Student: The target is a YhcH/YjgK/YiaL family protein from Pseudodesulfovibrio sp.: MILDILENANRYAHLHPRLATAFAVLGRADLDHLPNGRLELDGDELFAVIMRIQGKSPDEAKLEVHDRYIDLHYVIAGTEEIGWKARTRLNGPPVETADDAAFHDDEPDVTTRLTPGTFAIHFPEDAHRTMVSPSDIHKVVVKIAL

The starting antibody Fv, with heavy (HC) and light (LC) chains each numbered sequentially: VH: EVQLQESGAELMKPGASVKISCKATGYRFTQYFIEWIKQRPGHSLEWIGEIDPFYGIPYYNEKVKGKVTFTADASSNTAYMQLSSLTSEDSAVYYCARFSLQNEYWGQGTTLTVSS VL: DIELTQSPATLSVTPGDSVSLSCRASQSVGTFLHWYQQKSHESPRLLIKYASTLVSGIPSRFSGSGSGTDFTLSINSVETEDFGVYFCQQLYGATKTFGGGTKLDIK

In silico complex, binder last:
């Protein structure tokens, strides 16, 4: 898992050929006006999902893992708690699966707070629990195919 | 090919509830929001709201709050809209749709008739 | 809430005429505005995305212009297949609402 502010994004752009394009999306002047839903950048190889959600309690959220995508999470407004656990430390099979996601009931080993201008990068090895907040969250998730 | 197939026409009585389905094929269902749009005969298109099928998170037009419930079943690639406490004002064609920057796709529409 | 007002409500024209349809937003929507055509008993068809971008496969006689609050759909030399109802839709932020529509009738 990588956690940093957008001003430092160049430090990580070498980790994948499409990551520089993913960071450029987060720098759009109209980012906060984009509609909810999918923004395609390169078909299924690179796309973003814009969300304006009511935050969940920790009991309503589960750790998730992805096999086919790197996740770039970015907070536009509000505050999001992200939980993290190494995938190899997850107990047993997932309790639910859907498309490229497997969900686990495990508790995170670490929790961290994302505020506006903060991003997190999750690789397939990073189990992450998202959308936890006492308030509304305006966020982007950029999906980068492996 | 992207296709959205809606359930068939419904004839309902006032006060009942109905559940309209939208089955998606030709793409990865969880990666796009599903939109719901109402159109009464001779009236404009009314955006009812949308659902994120990945997390099951609905977004409603404030004007329909309490009338509709959106759900999604990722295992069957199907989105659902339930309407409650039906009145004659709910008689309309209901579309599901998938919007994106490049393309938009519409279901064929489901006609709901509410008559006493 | 963003409201879209379309005018005129109905427009009667002869094939070959050129027309302009208006959509006005109650607040700025930037260029987050789409135009649709709907024929009887059909699902809506996207014509113009983001105020001015012609959708692939739509005839070049269609064009869109405007930004902020005032938007125009233009049809140069109307053809018989162009008769129907035209809707604008805003996609600014959290909502995706439609205008009331303009019916394009044969005179």
């Amino acid at each position: 898992m990588i956690l940093d502010i957008l001003e430092n994004a160049n430090r990580y752009a070498h980790l994948h050929p499409r990551l520089a394009t993913a960071f450029a999306v987060l720098g759009r002047a109209d980012l906060d006006h984009l509609p909810n839903g999918r923004l395609e950048l390169d078909g299924d190889e690179l796309f973003a999902v814009i969300m304006r959600i009511q935050g969940k309690s920790p009991d309503e959220a589960k750790l998730e893992v992805h096999d086919r995508y790197i996740d770039l999470h970015y907070v536009i407004a509000g505050t999001e708690e992200i939980g993290w656990k190494a995938r190899t430390r997850l107990n047993g099979p997932p309790v639910e699966t859907a498309d490229d996601a497997a969900f686990h009931d495990d508790e995170p080993d670490v929790t961290t707070r994302l505020t506006p201008g903060t991003f997190a990068i999750h690789f397939p090895e990073d189990a992450h629990r998202t959308m936890v907040s006492p308030s509304d969250i305006h966020k982007v998730v950029v999906k980068i195919a492996l | 090919e992207v296709q959205l197939q809606e359930s068939g026409a419904e004839l309902m009585k006032p006060g009942a509830s109905v559940k309209i389905s939208c089955k998606a094929t030709g793409y990865r269902f969880t990666q796009y929001f599903i939109e719901w749009i109402k159109q009464r005969p001779g009236h404009s298109l009314e955006w009812i709201g949308e659902i994120d099928p990945f997390y099951g998170i609905p977004y409603y037009n404030e004007k329909v709050k309490g009338k509709v419930t959106f759900t999604a079943d990722a295992s069957s690639n199907t989105a659902y809209m339930q309407l409650s406490s039906l009145t004659s004002e709910d008689s309309a064609v209901y579309y599901c749709a998938r919007f994106s920057l490049q393309n938009e796709y519409w279901g064929q529409g489901t006609t709901l008739t509410v008559s006493s | 809430d963003i409201e879209l007002t379309q005018s005129p409500a109905t427009l009667s024209v002869t094939p070959g005429d050129s027309v302009s349809l208006s959509c006005r937003a109650s607040q700025s929507v930037g260029t987050f505005l789409h135009w649709y055509q709907q024929k009887s008993h059909e699902s809506p068809r996207l014509l113009i995305k983001y105020a001015s971008t012609l959708v692939s496969g739509i005839p070049s006689r269609f064009s869109g212009s405007g930004s902020g609050t005032d938007f125009t759909l233009s049809i140069n030399s109307v053809e018989t297949e162009d008769f129907g109802v035209y809707f604008c839709q805003q996609l600014y932020g959290a909502t995706k609402t439609f205008g009331g529509g303009t019916k394009l009738d044969i005179k």

Tutor: Every structure and binding outcome here comes from computation, not experiment.

Student: What happens with HC Phe54 to Tyr and HC Ser100 to His?

Tutor: The pair is predicted to weaken binding greatly. HC Phe54 originally rests against target His66 and Ala101, while HC Ser100 grazes target Arg38. The variant has no reliable pose, so neither substitution can be singled out.

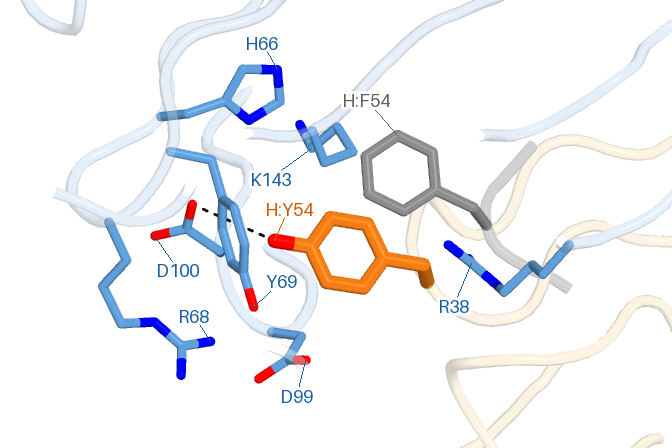
HC Phe54 to Tyr near target His66 and Asp99, with the old side chain gray, the new orange and target residues blue. These views use one predicted model apiece and draw its polar contacts as dashes; the text follows the consensus of the predictions, so the two can differ.

Student: And LC Leu91 to Pro with LC Tyr92 to Pro?

Tutor: Binding is predicted to weaken sharply. The original residues touch target Pro35 and hydrogen-bond to target His33, respectively. No dependable pose emerges, perhaps because consecutive prolines distort CDR-L3.

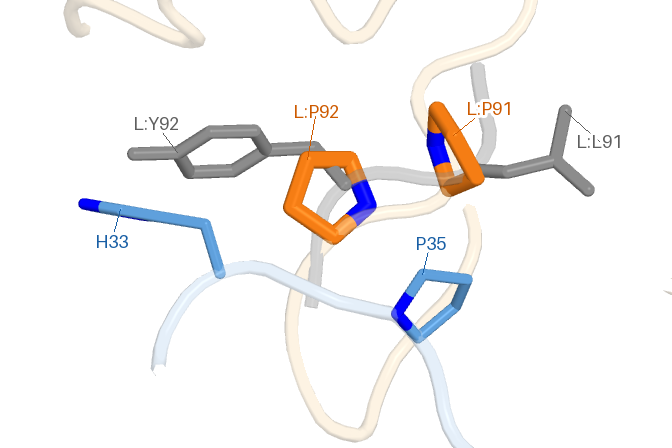
LC Leu91 and Tyr92 to Pro, beside target His33 and Pro35.

Student: HC Arg28 to Glu with LC Phe32 to Arg?

Tutor: Predicted binding is essentially unchanged, so the starting design remains the incumbent. HC Glu28 pairs with target Arg68, replacing a salt bridge to target Asp99. LC Arg32 trades packing on target Asp30 and His33 through Pro35 for a bridge to Asp30, but approaches the target's own Arg28. Gains and losses may cancel.

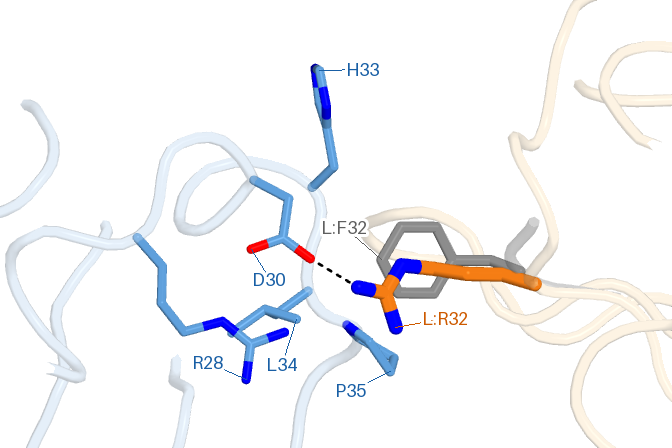
LC Phe32 to Arg near target Arg28, Asp30 and His33.

Student: HC Phe54 to Tyr with LC Phe32 to Val?

Tutor: This is predicted to weaken binding severely. The antibody docks differently: HC Tyr54 lies against target Arg38 and Asp44, and LC Val32 makes no stable contact. Both Tyr54 variants fare badly, though neither isolates that substitution.

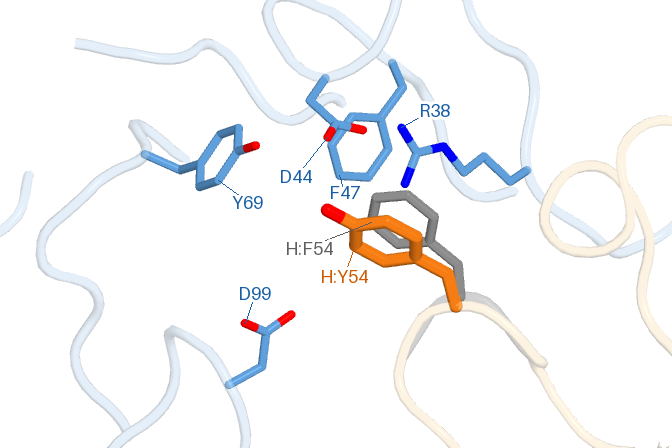
HC Phe54 to Tyr near target Arg38 and Asp44, with the old binder overlaid on the new pose.

Student: What about HC Phe33 to Asp alone?

Tutor: It is predicted to weaken binding greatly. This CDR-H1 ring covers target Asn36, Gly37 and Val49; aspartate only brushes the first two. A short, charged side chain probably suits this partly nonpolar surface poorly.

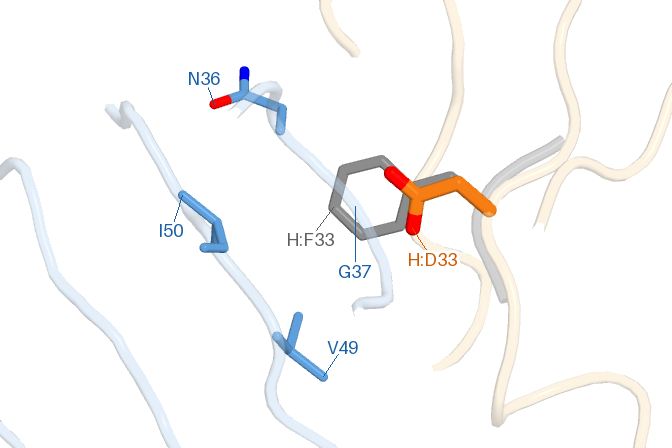
HC Phe33 to Asp beside target Asn36, Gly37 and Val49.

Student: HC Leu101 to Met with LC Tyr92 to Thr?

Tutor: Together they are predicted to strengthen binding, giving a new incumbent. In CDR-H3, leucine packed only against target Leu39; methionine adds target Leu34 and Pro35, plus a backbone hydrogen bond with target Arg38. LC Thr92 gives up the hydrogen bond to target His33. The loop may sit more snugly, but either substitution could be responsible.

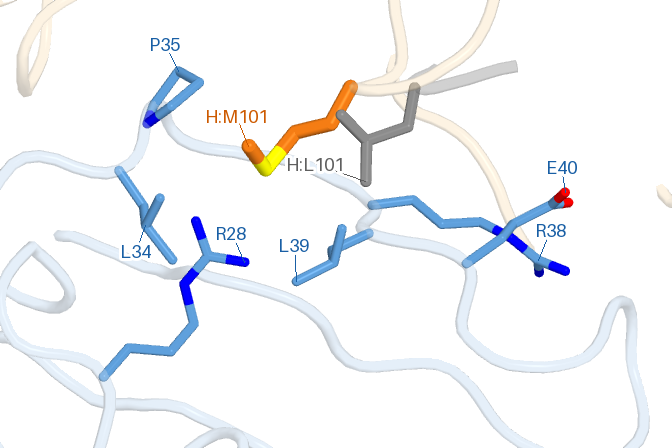
HC Leu101 to Met among target Leu34, Pro35, Arg38 and Leu39.

Student: HC Asp52 to Phe?

Tutor: This is predicted to strengthen binding and is carried forward. The CDR-H2 aspartate hardly reached target Met51, whereas phenylalanine packs against both Val49 and Met51, plausibly a better match for their hydrophobic side chains. Nearby, HC Glu50 gains a hydrogen bond to target Asn36 and HC Phe54 reaches target Glu64 and Phe103, although HC Tyr55 loses its bond to Glu64.

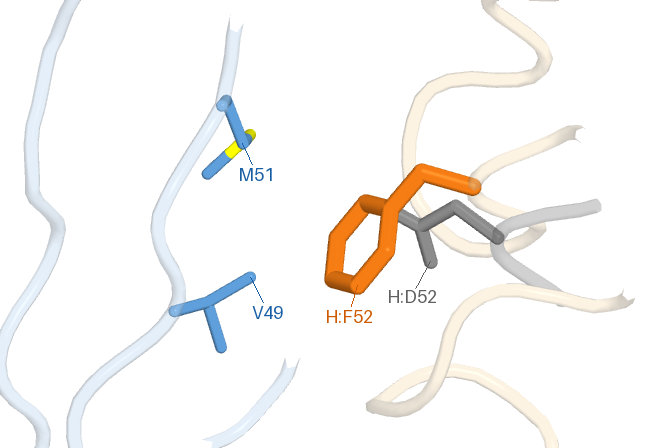
HC Asp52 to Phe beside target Val49 and Met51.

Student: LC Lys96 to Arg?

Tutor: Binding is predicted to stay about level, and the incumbent stands. Lysine hydrogen-bonds to the backbone of target Asn36; arginine merely skims Pro35 and Asn36. That bond seems dispensable, at least with the positive charge retained.

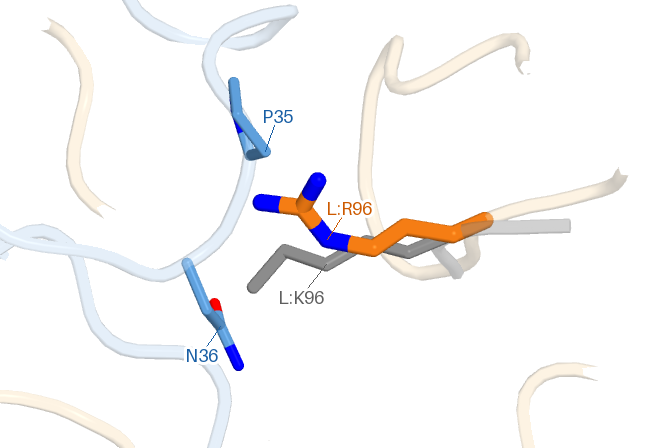
LC Lys96 to Arg near target Pro35 and Asn36.

Student: LC Leu91 to Glu with LC Lys96 to Leu?

Tutor: These are predicted to weaken binding substantially. LC Glu91 still meets target Pro35, but puts charge against a nonpolar ring, while LC Leu96 has no lasting contact. LC Gly93 also loses its backbone bond with target His33, suggesting a shifted CDR-L3.

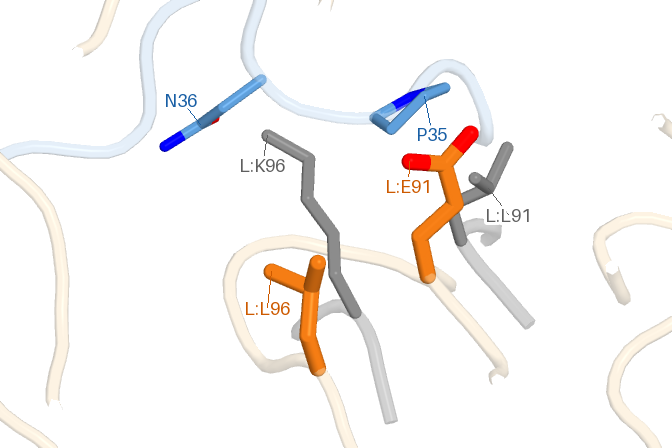
LC Leu91 to Glu and LC Lys96 to Leu, near target Pro35 and Asn36.

Student: HC Phe33 to Leu with HC Tyr59 to Phe?

Tutor: The combination is predicted to weaken binding. HC Leu33 keeps target Asn36 and Gly37 but misses Met51, which the ring reaches in the incumbent. HC position 59 only grazes target Arg52 either way, so the lost ring is the likelier cause.

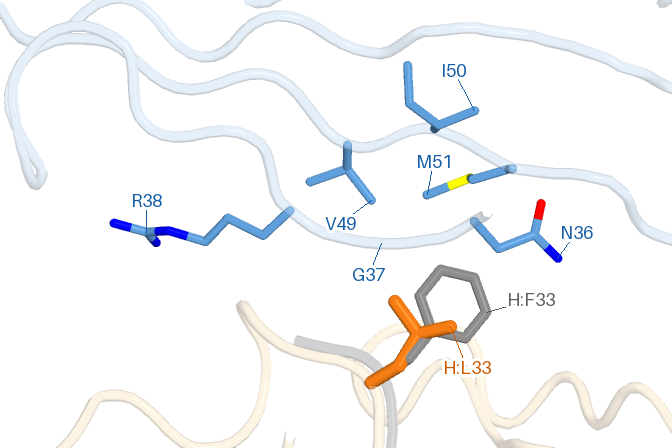
HC Phe33 to Leu near target Asn36, Gly37 and Met51.

Student: HC Phe52 to Val with LC Gly93 to Glu?

Tutor: Predicted binding weakens dramatically. Valine is hydrophobic but apparently too short, losing target Val49 and scarcely reaching Met51. LC Glu93 forfeits the hydrogen bonds that glycine's backbone made with target His33 and Arg52. Either loss could matter.

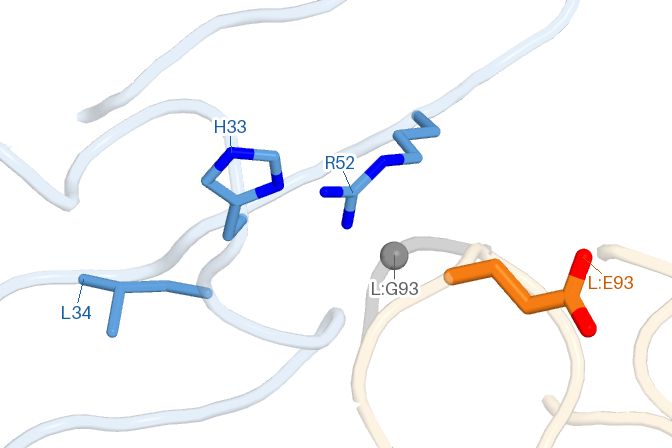
LC Gly93 to Glu near target His33, Leu34 and Arg52.

Student: HC Tyr59 to Leu with HC Met101 to Leu?

Tutor: The variant is predicted to strengthen binding and becomes the incumbent. HC Leu59 only brushes target Asn36 and Arg52. The restored HC Leu101 keeps the backbone bond with target Arg38 and most of the packing, exchanging target Ile50 for Gly37, while HC Gln102 gains target Leu39. So the broader contact doesn't require methionine, though these small shifts don't clearly explain the gain.

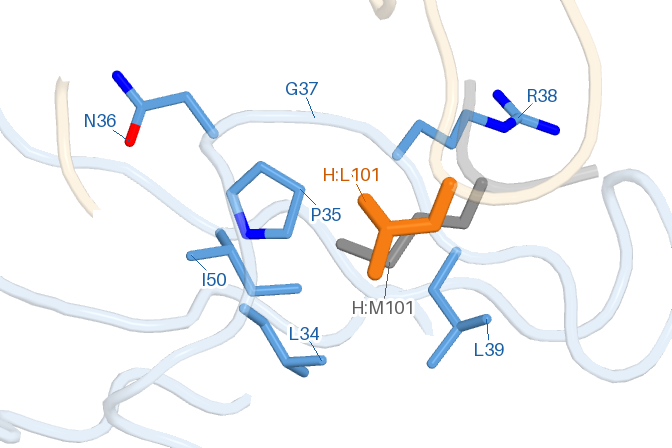
HC Met101 to Leu beside target Leu34 through Leu39 and Ile50.

Student: HC Gln31 to Arg with LC Leu91 to Met?

Tutor: They are predicted to weaken binding. Both keep their packing partners, target Phe47 and Pro35 respectively. HC Arg31 adds salt bridges to target Asp99 and Asp100, but nears the positive Lys143. HC Phe54 also loses target His66, and LC Lys96 its bond to target Asn36. These costs may outweigh the bridges.

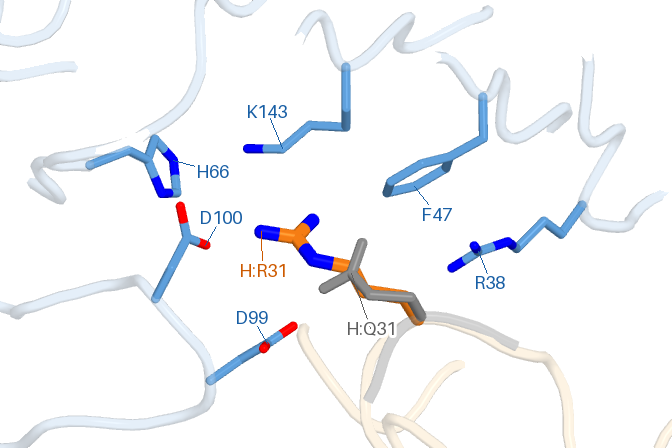
HC Gln31 to Arg near target Phe47, Asp99, Asp100 and Lys143.

Student: HC Ser100 to Pro?

Tutor: That is predicted to weaken binding. Serine lies against target Arg38; proline holds no steady contact. HC Leu101 loses target Leu34 and its backbone bond with Arg38, although HC Gln102 now bonds to that arginine's backbone. Proline probably reshapes CDR-H3.

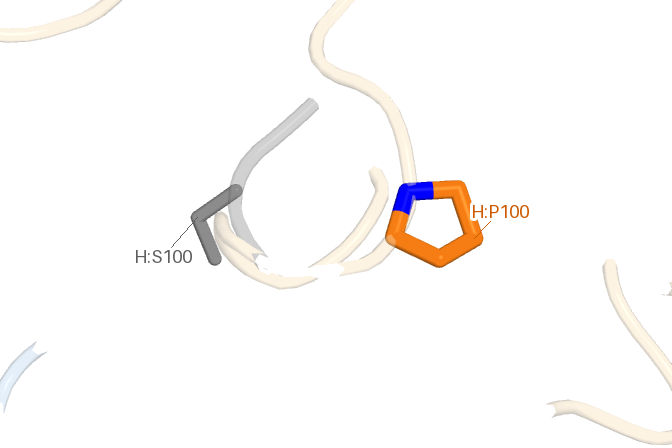
HC Ser100 to Pro, with the old binder overlaid on the new pose and no target residue close enough to draw.

Student: Which design is best overall?

Tutor: The one carrying HC Asp52 to Phe, HC Tyr59 to Leu and LC Tyr92 to Thr, with HC Leu101 restored. It is predicted to bind far more strongly than the start, with a confidently modelled interface.

Its sequence is: VH: EVQLQESGAELMKPGASVKISCKATGYRFTQYFIEWIKQRPGHSLEWIGEIFPFYGIPLYNEKVKGKVTFTADASSNTAYMQLSSLTSEDSAVYYCARFSLQNEYWGQGTTLTVSS VL: DIELTQSPATLSVTPGDSVSLSCRASQSVGTFLHWYQQKSHESPRLLIKYASTLVSGIPSRFSGSGSGTDFTLSINSVETEDFGVYFCQQLTGATKTFGGGTKLDIK

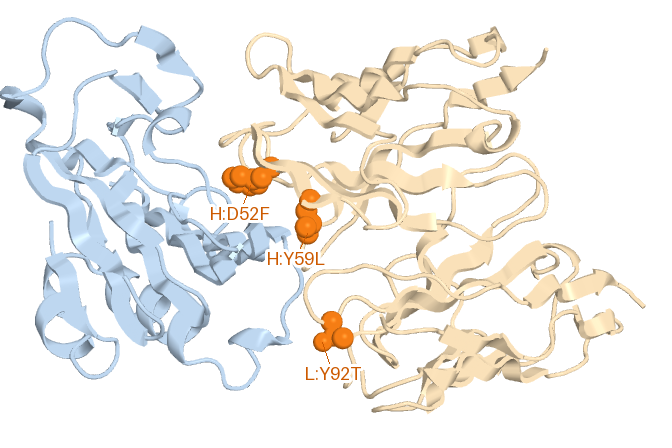
The final complex, with the target pale blue, the binder pale orange and side chains differing from the start as orange spheres.

Student: What does this target want from a binder?

Tutor: The predictions favor phenylalanines at HC 33 and 52, covering target Asn36, Gly37, Val49 and Met51, and probably at HC 54, beside target His66 and Phe103. They favor leucine or methionine at HC 101, against target Leu34 through Leu39, with HC Ser100 seemingly preserving the backbone bond to target Arg38.

On the light chain, the favored design retains Phe32 and Leu91 against target Pro35, and Gly93 for backbone bonding to target His33. Polar support comes from HC Arg28 and Thr30 at target Asp99, and HC Tyr32 at target Arg38 and Glu40.

The predictions argue against aspartate at HC 33 or 52 and proline at HC 100. From paired substitutions, they more tentatively discourage smaller aliphatic side chains at HC 33 or 52, tyrosine at HC 54, and proline or glutamate in CDR-L3. Extra salt bridges do not guarantee stronger predicted binding.